How single substitutions change a nanobody's predicted fit to a bacterial methyltransferase

The target is an S-adenosyl-L-methionine-dependent methyltransferase from Desulfoluna, an enzyme of the family that transfers methyl groups from that cofactor; the sequence shown may be one domain of it. The binder is a nanobody, a single antibody domain that touches its target mainly through three loops, CDR1, CDR2 and CDR3. Every structure and every outcome below is computed, not measured, so whether any of these designs really binds is unknown.

Target sequence: MDALQNRFTAIRNALEATICTVQGVEIIEKALMTLAGHPEVLRLAPEAETWRNHLAAARVDGDTEEQEYALLELYRTLHTAGAGYTEEEKKQLDEQKGLHGLSGGLLPLLMTKELVSPDTCMADLGAGNGLQGLLLQCLCPHRHTLQVELSKGHLNAGRLFQRILGIADHRVSWRHGDLFATDLSGVTLLYLYRPVRPSETTLPLYRKLAATIGAMDRPIHLVSVADCLTPHLDPPVSPLYDDGFVTITAVEPRASLTK

The site combines several surfaces. One helical stretch is rich in acid, with the target's E65, E66, E68 and E73 close to Y69 and R76. Beside it lie the target's R12, L15 and E16, and a loop running from H100 to G104. Further round are R194, R197, A226, D243, G244 and F245. The site therefore offers negative charge in one area and greasy or mixed patches in others.

Starting binder sequence: QVQLVESGGGLVQAGGSLRLSCAASGIPLFNFVVAWYRQDPGKQRALVARIINRRRIEYDDSVKGRFTISRDNAKNTVHLQMNSLKPEDTAVYYCNAAVDDVGLEYWGQGTQVTVSS

Predicted starting complex, target first:
């Protein structure tokens, strides 16, 4: 069967047992601890100091369950960091509350890592403060990550994180804008964590995005968490992996399919 | 397809115990916030217990100390141990699995719990 699908399944099974033993988690932990030790980050996310201290203590004690709990709470805290949304932004984003802090938040990251090569050009549509894409750069440095987000406060937090983590300027671009109108030229890997909830008003946006992807002149991998996108691909594409939470799809250009 | 199947309901005398089980297929429950809800005739579903991760558990005040939610990831199941049952615990109990308020959620078909005086 598909070796890549077997790797995704293995990652899911390992995280089900405990996150602390999964390959790459050490790099993630180091990055998060670096952020949580920085005064500018602590001004944005004061609770990060609490979870940093819990994680450090749990490591000394060898308490694997407390390590896992503290790591996930630290991730959740940092992943939501940023200045407040405008009133308009708050209304649009209310449906996205509670996206973070579960072990599943790191599961898509670790699965996405398996698709990354040095030549990868990734886009995160609805990136928040872009922590996911920055952690991916830490795990497996690659050519470029485009971070698209509506909130200026989150984008500013993301730029701060990039600087503190020492990720080179040319590796990451930050775009304040409509994720459904983003130019995807050159993108080889697209990441979405359900950036808007499906409704009568938002389903057409997912259909439009799917049409844009289907019209691209190069292959692209899609990592869609809480997937609202892949059912709209035309022609339909069977996922490489789908466990009801993470859906991973390889989309070929139409010219390649007919020639 | 995703399916949540509740079991363990039934008729029990006041002061007795029941153990509800929710077995999932098609999703890995460890990624989900799993909850038990109850529905009284003519009313909206109300939260009884929620397990968010190994250490974040929430109970409605009326069941604290009597009910225990637990998760068995290896069997892809969640349980509700219901002790010291009272007639007011009579309801249909539903299993719910959801991801971080992103609108991805699944419901079971429900299991009837009836507590007689």
């Amino acid at each position: 069967m598909d070796a890549l699908q077997n790797r995704f399944t293995a990652i899911r099974n390992a995280l089900e047992a405990t996150i602390c033993t999964v390959q790459g988690v050490e790099i993630i932990e180091k990055a998060l601890m670096t952020l949580a030790g920085h005064p500018e980050v602590l001004r944005l996310a004061p609770e990060a100091e609490t979870w940093r201290n819990h994680l450090a203590a749990a490591r000394v004690d060898g308490d694997t369950e407390e390590q896992e709990y503290a790591l996930l709470e630290l991730y959740r805290t940092l992943h939501t960091a940023g200045a407040g949304y405008t009133e308009e932004e708050k209304k649009q984003l209310d449906e996205q509350k509670g996206l973070h802090g579960l072990s599943g938040g790191l599961l898509p990251l670790l699965m996405t890592k398996e698709l990354v090569s040095p030549d990868t050009c990734m886009a995160d549509l609805g990136a928040g403060n872009g922590l996911q894409g920055l952690l991916l750069q830490c795990l497996c440095p690659h050519r470029h990550t485009l971070q698209v987000e509506l909130s200026k406060g989150h984008l500013n937090a993301g730029r701060l994180f990039q600087r503190i983590l020492g990720i080179a300027d040319h590796r990451v671009s930050w775009r304040h804008g409509d994720l459904f109108a983003t130019d995807l030229s050159g993108v080889t890997l697209l990441y979405l964590y359900r950036p808007v909830r499906p409704s009568e008003t938002t389903l057409p946006l997912y259909r439009k995005l799917a049409a844009t992807i289907g019209a691209m002149d190069r292959p692209i991998h899609l990592v869609s968490v809480a997937d609202c996108l892949t059912p709209h691909l035309d022609p339909p594409v069977s996922p490489l992996y789908d466990d009801g939470f993470v859906t991973i799809t390889a989309v070929e250009p139409r010219a390649s399919l007919t020639k | 397809q995703v399916q949540l199947v509740e079991s363990g309901g039934g008729l029990v005398q006041a002061g007795g115990s029941l153990r509800l089980s929710c077995a999932a297929s098609g999703i890995p429950l460890f990624n989900f916030v799993v909850a038990w809800y109850r529905q009284d005739p003519g009313k909206q579903r109300a939260l009884v217990a929620r397990i968010i991760n190994r250490r974040r558990i929430e109970y409605d005040d009326s069941v604290k100390g009597r009910f225990t939610i637990s998760r068995d990831n290896a069997k892809n199941t969640v349980h509700l141990q219901m002790n010291s049952l009272k007639p007011e615990d009579t309801a249909v109990y539903y299993c719910n699995a959801a991801v971080d308020d992103v609108g991805l959620e699944y419901w079971g078909q429900g299991t009837q719990v009836t507590v007689s005086s």

Residue numbers simply run along each chain as shown, not by an antibody numbering scheme. This binder is the first parent sequence, and each candidate is compared with the parent sequence of the moment.

Q: The first candidate carries two CDR2 substitutions, R55G and R56Y. In the parent sequence, the binder's R55 forms a salt bridge with the target's E66 and rests against Y69, while R56 forms a salt bridge with E73. What happens when both arginines go?

A: The pair is computed to be strongly unfavorable, and the parent sequence stays. The model finds no dependable pose, so no new contacts can be read. A likely reason is the loss of two positive charges facing acidic residues, but the pair does not show which substitution matters more.

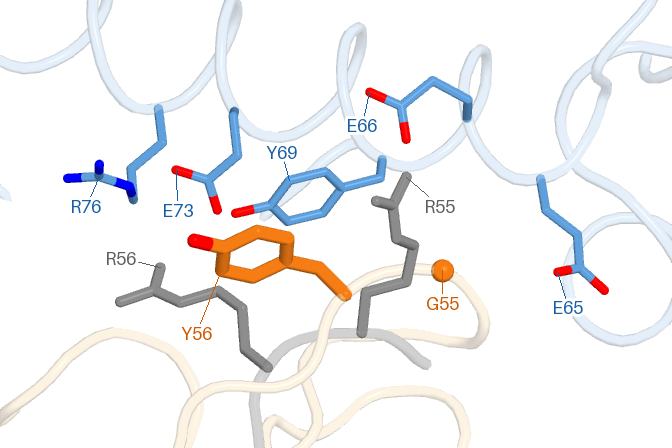
R55G and R56Y, with the old side chains gray, the new ones orange and the target's E65, E66, Y69, E73 and R76 blue. These views use one predicted model apiece and draw its polar contacts as dashes; a bond that most other predictions lack is treated as absent in the text.

Q: L104 sits in CDR3, where its side chain lies against the target's A226. How does L104R, a long charged side chain in place of a greasy one, compare?

A: This substitution is computed to be unfavorable, by a plain margin, and is not kept. The new arginine has no reliably placed contacts. Probably a charged group suits the small, nonpolar A226 less well than leucine does.

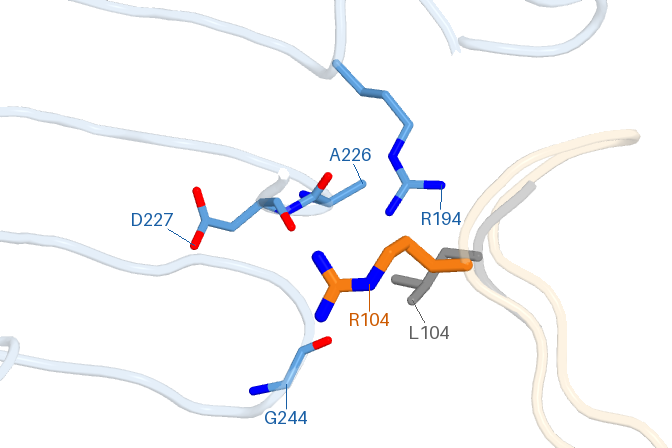
L104R laid onto the parent sequence's pose, with the target's R194, A226, D227 and G244.

Q: I52, in CDR2, has no lasting contact with the target. What does the rigid residue in I52P do there?

A: It is computed to be neutral, about level with the parent sequence, which is retained. P52 also lacks a steady contact. Nearby, the binder's R55 no longer rests against the target's Y69, a loss that seems to cost little in the prediction.

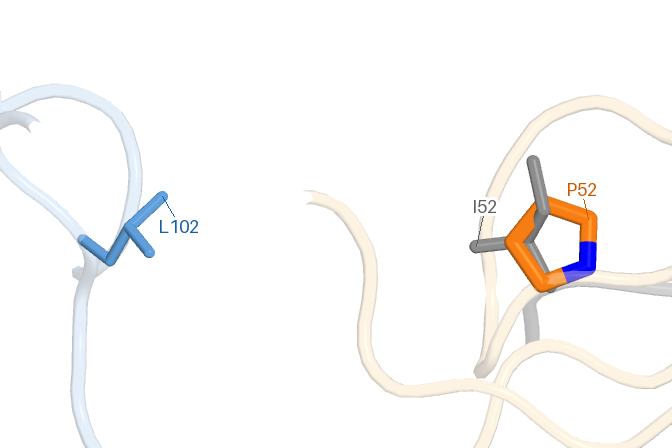
I52P, with the target's L102.

Q: P28 is a CDR1 residue that packs against the target's R12 and D243. What follows from P28T?

A: P28T is computed to be favorable, and it is carried forward into a new parent sequence. T28 keeps both neighbors and adds a hydrogen bond between its own backbone and that of D243. Elsewhere, the backbone of the binder's D100 now hydrogen-bonds to R197. The added bond at D243 may account for part of the gain, since proline's backbone is less able to hydrogen-bond than threonine's.

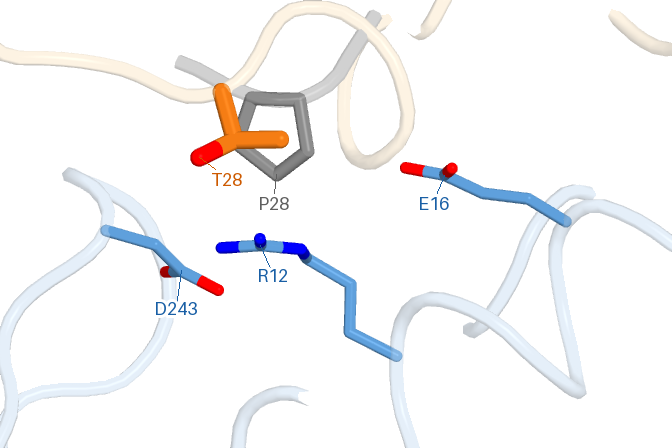
P28T, with the target's R12, E16 and D243.

Q: The next candidate joins F32S in CDR1 with V102A in CDR3. F32 packs on the target's F245; V102 packs on Y193 and R194 and also makes a backbone hydrogen bond to R194. How does trimming both side chains turn out?

A: Together they are computed to be strongly unfavorable, so the parent sequence is unchanged. Neither new residue can be placed with confidence. Both substitutions remove nonpolar bulk, which may be the trouble, but this candidate cannot divide the blame between them.

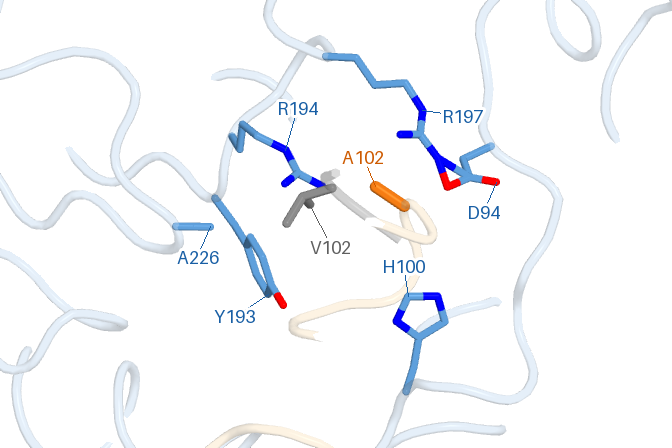
V102A, with the target's D94, H100, Y193, R194, R197 and A226.

Q: Now F32 is changed alone. Can F32H, which keeps an aromatic ring but makes it smaller and more polar, replace the phenylalanine that lies against the target's F245?

A: The prediction says no: F32H is computed to be unfavorable by a large margin, and it is dropped. No trustworthy pose emerges for H32. Aromaticity alone is apparently not enough, and the more polar ring is probably a poorer partner for F245.

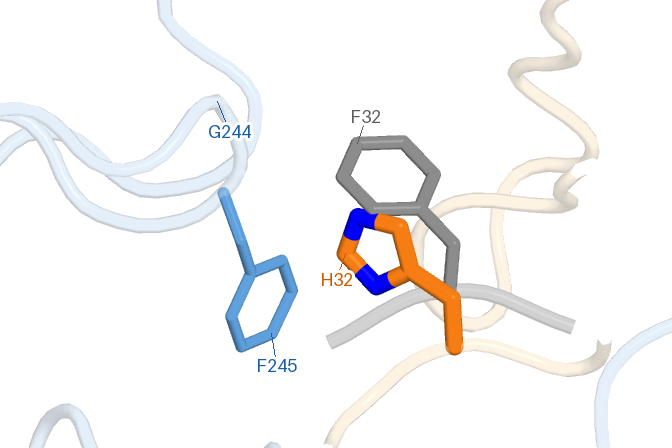
F32H, with the target's G244 and F245.

Q: What if the same F32, with the same contact to the target's F245, loses its side chain altogether in F32G?

A: F32G, too, is computed to be strongly unfavorable, and the parent sequence holds. Again the contacts cannot be assigned. Glycine has no side chain to cover F245, which is the likely weakness.

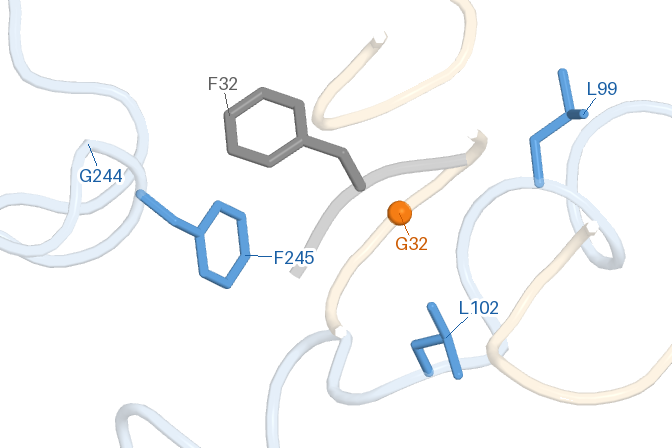
F32G laid onto the parent sequence's pose, with the target's L99, L102, G244 and F245.

Q: I27, near the start of CDR1, packs on the target's G244, with acidic residues close by. What does a positive charge do here, as in I27K?

A: It is computed to be unfavorable, plainly though not drastically, and is set aside. Yet K27 gains contacts: a salt bridge with the target's D242, a side-chain hydrogen bond to that residue's backbone, and packing against D242, D243 and G244. These contacts do not explain the poorer result, a reminder that a longer contact list need not mean a better prediction.

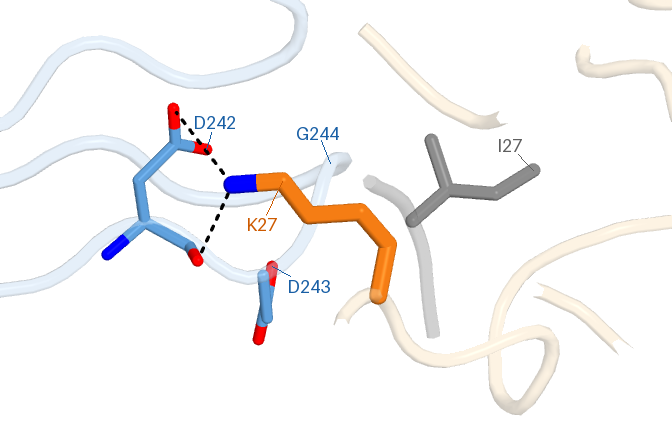
I27K, with the target's D242, D243 and G244.

Q: At the same position, I27V is a much gentler substitution, one greasy side chain for a slightly smaller one. Does the change register against G244?

A: I27V is computed to be neutral, and the parent sequence remains in place. V27 packs on the target's G244 just as I27 does, which fits the close likeness of the two side chains.

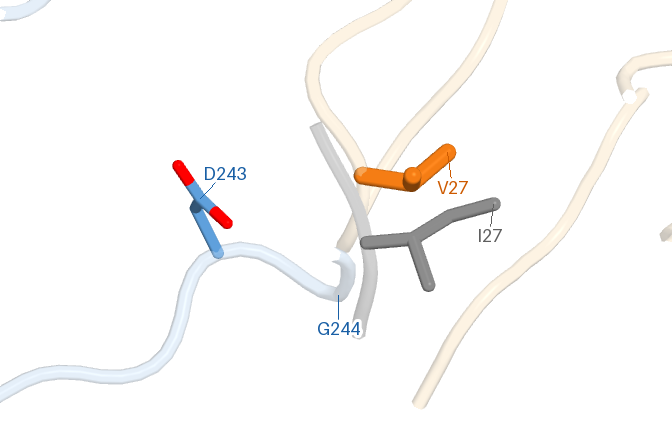
I27V, with the target's D243 and G244.

Q: G103, in CDR3, only grazes the target's R194 and R197. What does the larger, polar side chain of G103Q bring?

A: This one is computed to be neutral as well, and is not adopted. Q103 makes a backbone hydrogen bond to R194 and packs on R197, and the binder's R54 now packs on E68. Meanwhile, D100 loses its backbone hydrogen bond to R197. Gains and losses may roughly cancel.

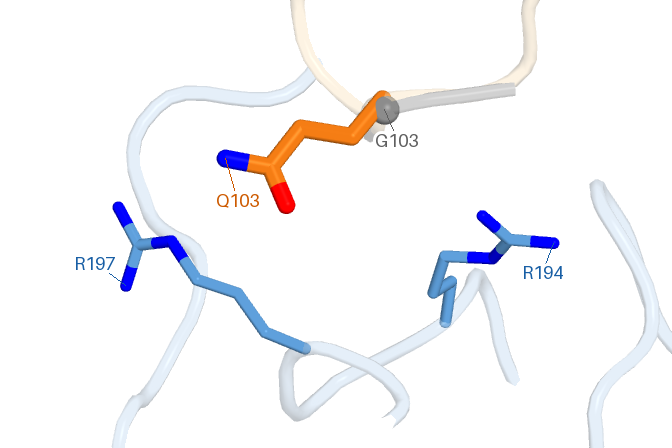
G103Q, with the target's R194 and R197.

Q: Two substitutions come together next, I27V in CDR1 and D100S in CDR3. I27 packs on the target's G244, and D100 makes a backbone hydrogen bond to R197. Where does the pair land?

A: The pair is computed to be favorable, and both substitutions enter the new parent sequence. V27 and S100 keep the contacts of the residues they replace, while the binder's N31 now packs on L107 and R54 on E68. Because I27V alone is neutral in this same background, D100S probably matters more, although it is not tested alone. The contacts at position 100 do not show why.

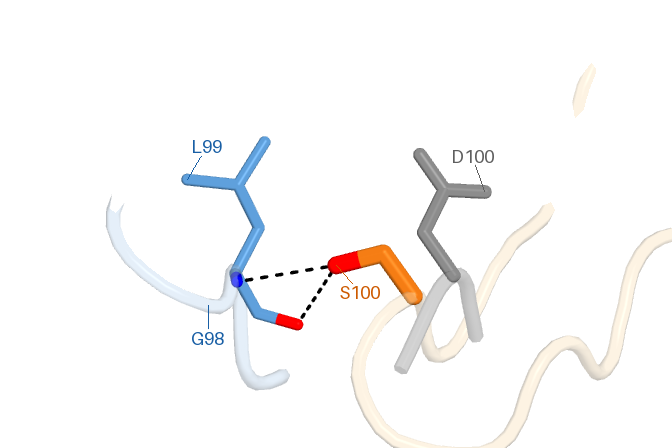
D100S, with the target's G98 and L99.

Q: R54V and R56Y both fall in CDR2. R54 is busy: its side chain hydrogen-bonds to the backbone of the target's L15, E16 and A17, forms a salt bridge with E68, and packs on E68 and L102. R56 has no steady contact in this parent sequence. What becomes of the loop?

A: The combination is computed to be strongly unfavorable, and the parent sequence stands. V54 makes only slight contact with E65, whereas Y56 hydrogen-bonds to and packs on Y69. The whole pose moves: R55 picks up a salt bridge with D63, but contacts made by N31, S100 and V102 disappear. Valine cannot pair with the acidic E68 as arginine does, a probable part of the cost, though the two effects remain unseparated.

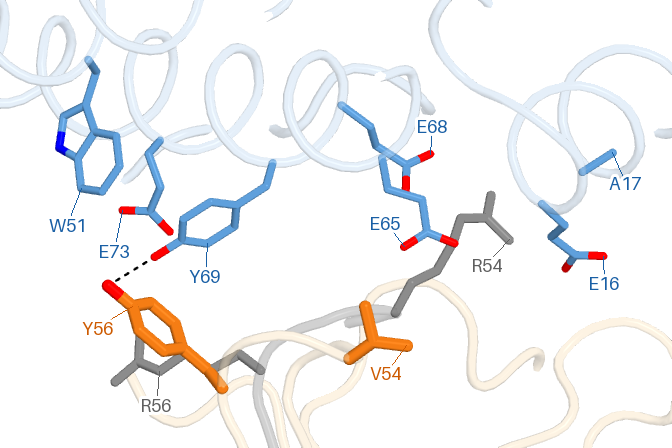
R54V and R56Y, with the target's E16, A17, W51, E65, E68, Y69 and E73.

Q: N31 in CDR1 hydrogen-bonds through its side chain to the target's S103 and to the backbone of G104, and packs on L107 and F245. Does the greasier N31L do as well?

A: N31L is computed to be unfavorable, by a plain margin, and is rejected. L31 packs on L107, D243 and F245, but the hydrogen bonds are gone. Leucine's side chain cannot form them, which likely outweighs the extra packing.

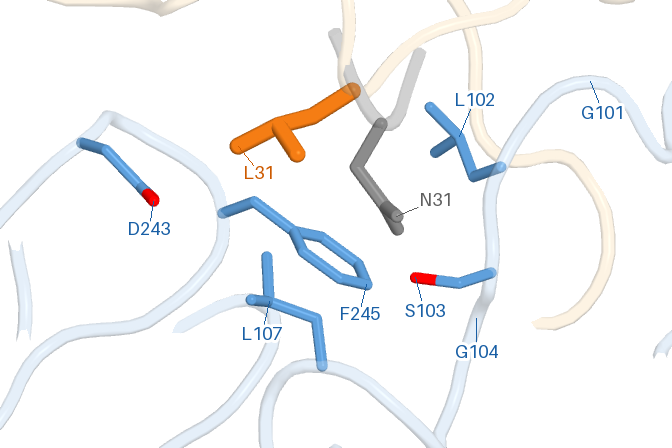
N31L, with the target's G101, L102, S103, G104, L107, D243 and F245.

Q: N53, in CDR2, packs on the target's L102. N53D keeps nearly the same size but adds a negative charge. What is the effect?

A: It is computed to be favorable, and D53 joins the parent sequence. Its own contact with L102 is unchanged. The difference appears next door, where the binder's R56 forms a salt bridge with E73, despite sitting near the like-charged R76, and R54 no longer packs on E68. The gain may come through R56, but that is only an inference.

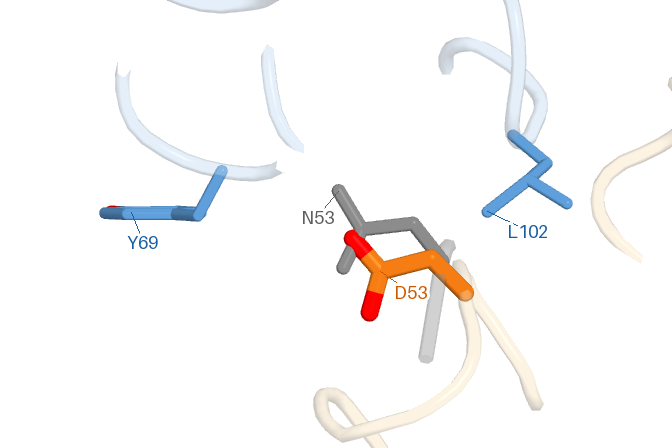
N53D, with the target's Y69 and L102.

Q: V33 in CDR1 packs on the target's L99 and H100. How does the similarly sized but more polar V33T fare?

A: V33T is computed to be unfavorable, plainly so, and the parent sequence is kept. T33 holds no steady contact. T28 gains packing on D243, but N31 loses its hydrogen bond to S103, V102 its packing on A226, and L104 its packing on F245. The added polarity probably suits the patch by L99 poorly.

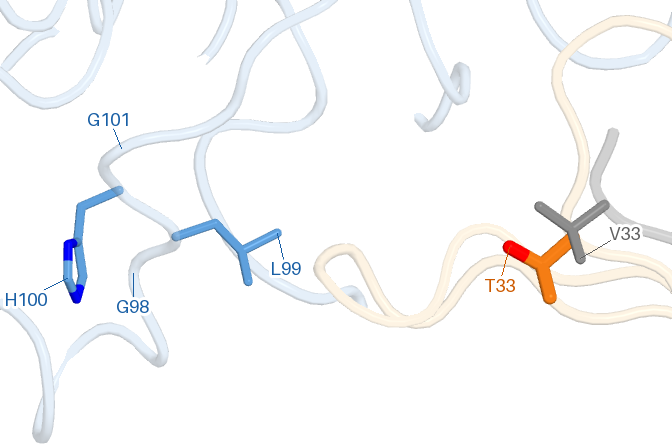
V33T, with the target's G98, L99, H100 and G101.

Q: Last, F32 is changed once more, to the small polar side chain of F32N. F32 still packs on the target's F245. Does asparagine serve?

A: F32N is computed to be strongly unfavorable and is not carried forward. The model offers no reliable placement for N32. Losing a large nonpolar ring opposite F245 is the likely cause.

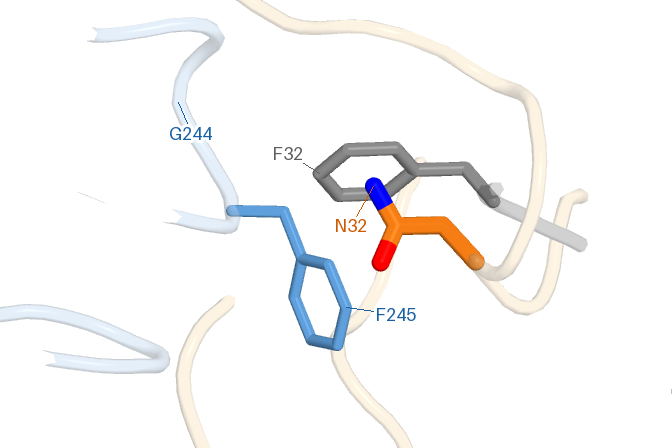
F32N, with the target's G244 and F245.

The best design is therefore the parent sequence that holds I27V, P28T, N53D and D100S. It is predicted to be far better than the starting binder, with moderate confidence in its modelled interface.

Final binder sequence: QVQLVESGGGLVQAGGSLRLSCAASGVTLFNFVVAWYRQDPGKQRALVARIIDRRRIEYDDSVKGRFTISRDNAKNTVHLQMNSLKPEDTAVYYCNAAVSDVGLEYWGQGTQVTVSS

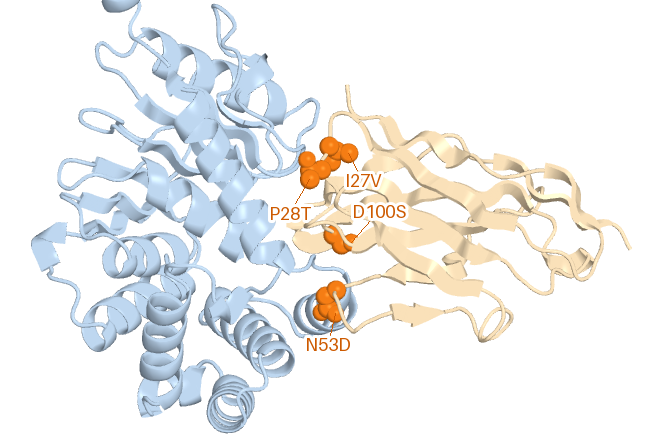
The whole final complex, with the target pale blue, the binder pale orange and the side chains that differ from the start as orange spheres.

What does this target want from a binder? In CDR1, the predictions favor phenylalanine at 32 against the target's F245; histidine, glycine and asparagine each fall far short. They favor valine at 33 beside L99 and H100, and asparagine at 31 to hydrogen-bond around S103 and G104. At 28, threonine is preferred to proline. At 27, isoleucine and valine are equivalent, while lysine is worse despite its salt bridge.

In CDR2, the predictions favor keeping arginines before the acidic helix, where R54 pairs with E68 and R56 with E73 in the final model. That lesson carries some doubt, because arginines are only ever removed in pairs. Aspartate at 53 is preferred to asparagine, and position 52 tolerates proline.

In CDR3, leucine at 104 suits A226 and F245 better than arginine does. Serine at 100 looks helpful, though it is tested only alongside I27V. Valine at 102 makes several contacts, but its own importance is unsettled, since it is changed only together with F32. Position 103 accepts glycine or glutamine.

The predictions advise against putting polar or missing side chains opposite F245, charge against A226, or a purely greasy residue where N31 hydrogen-bonds.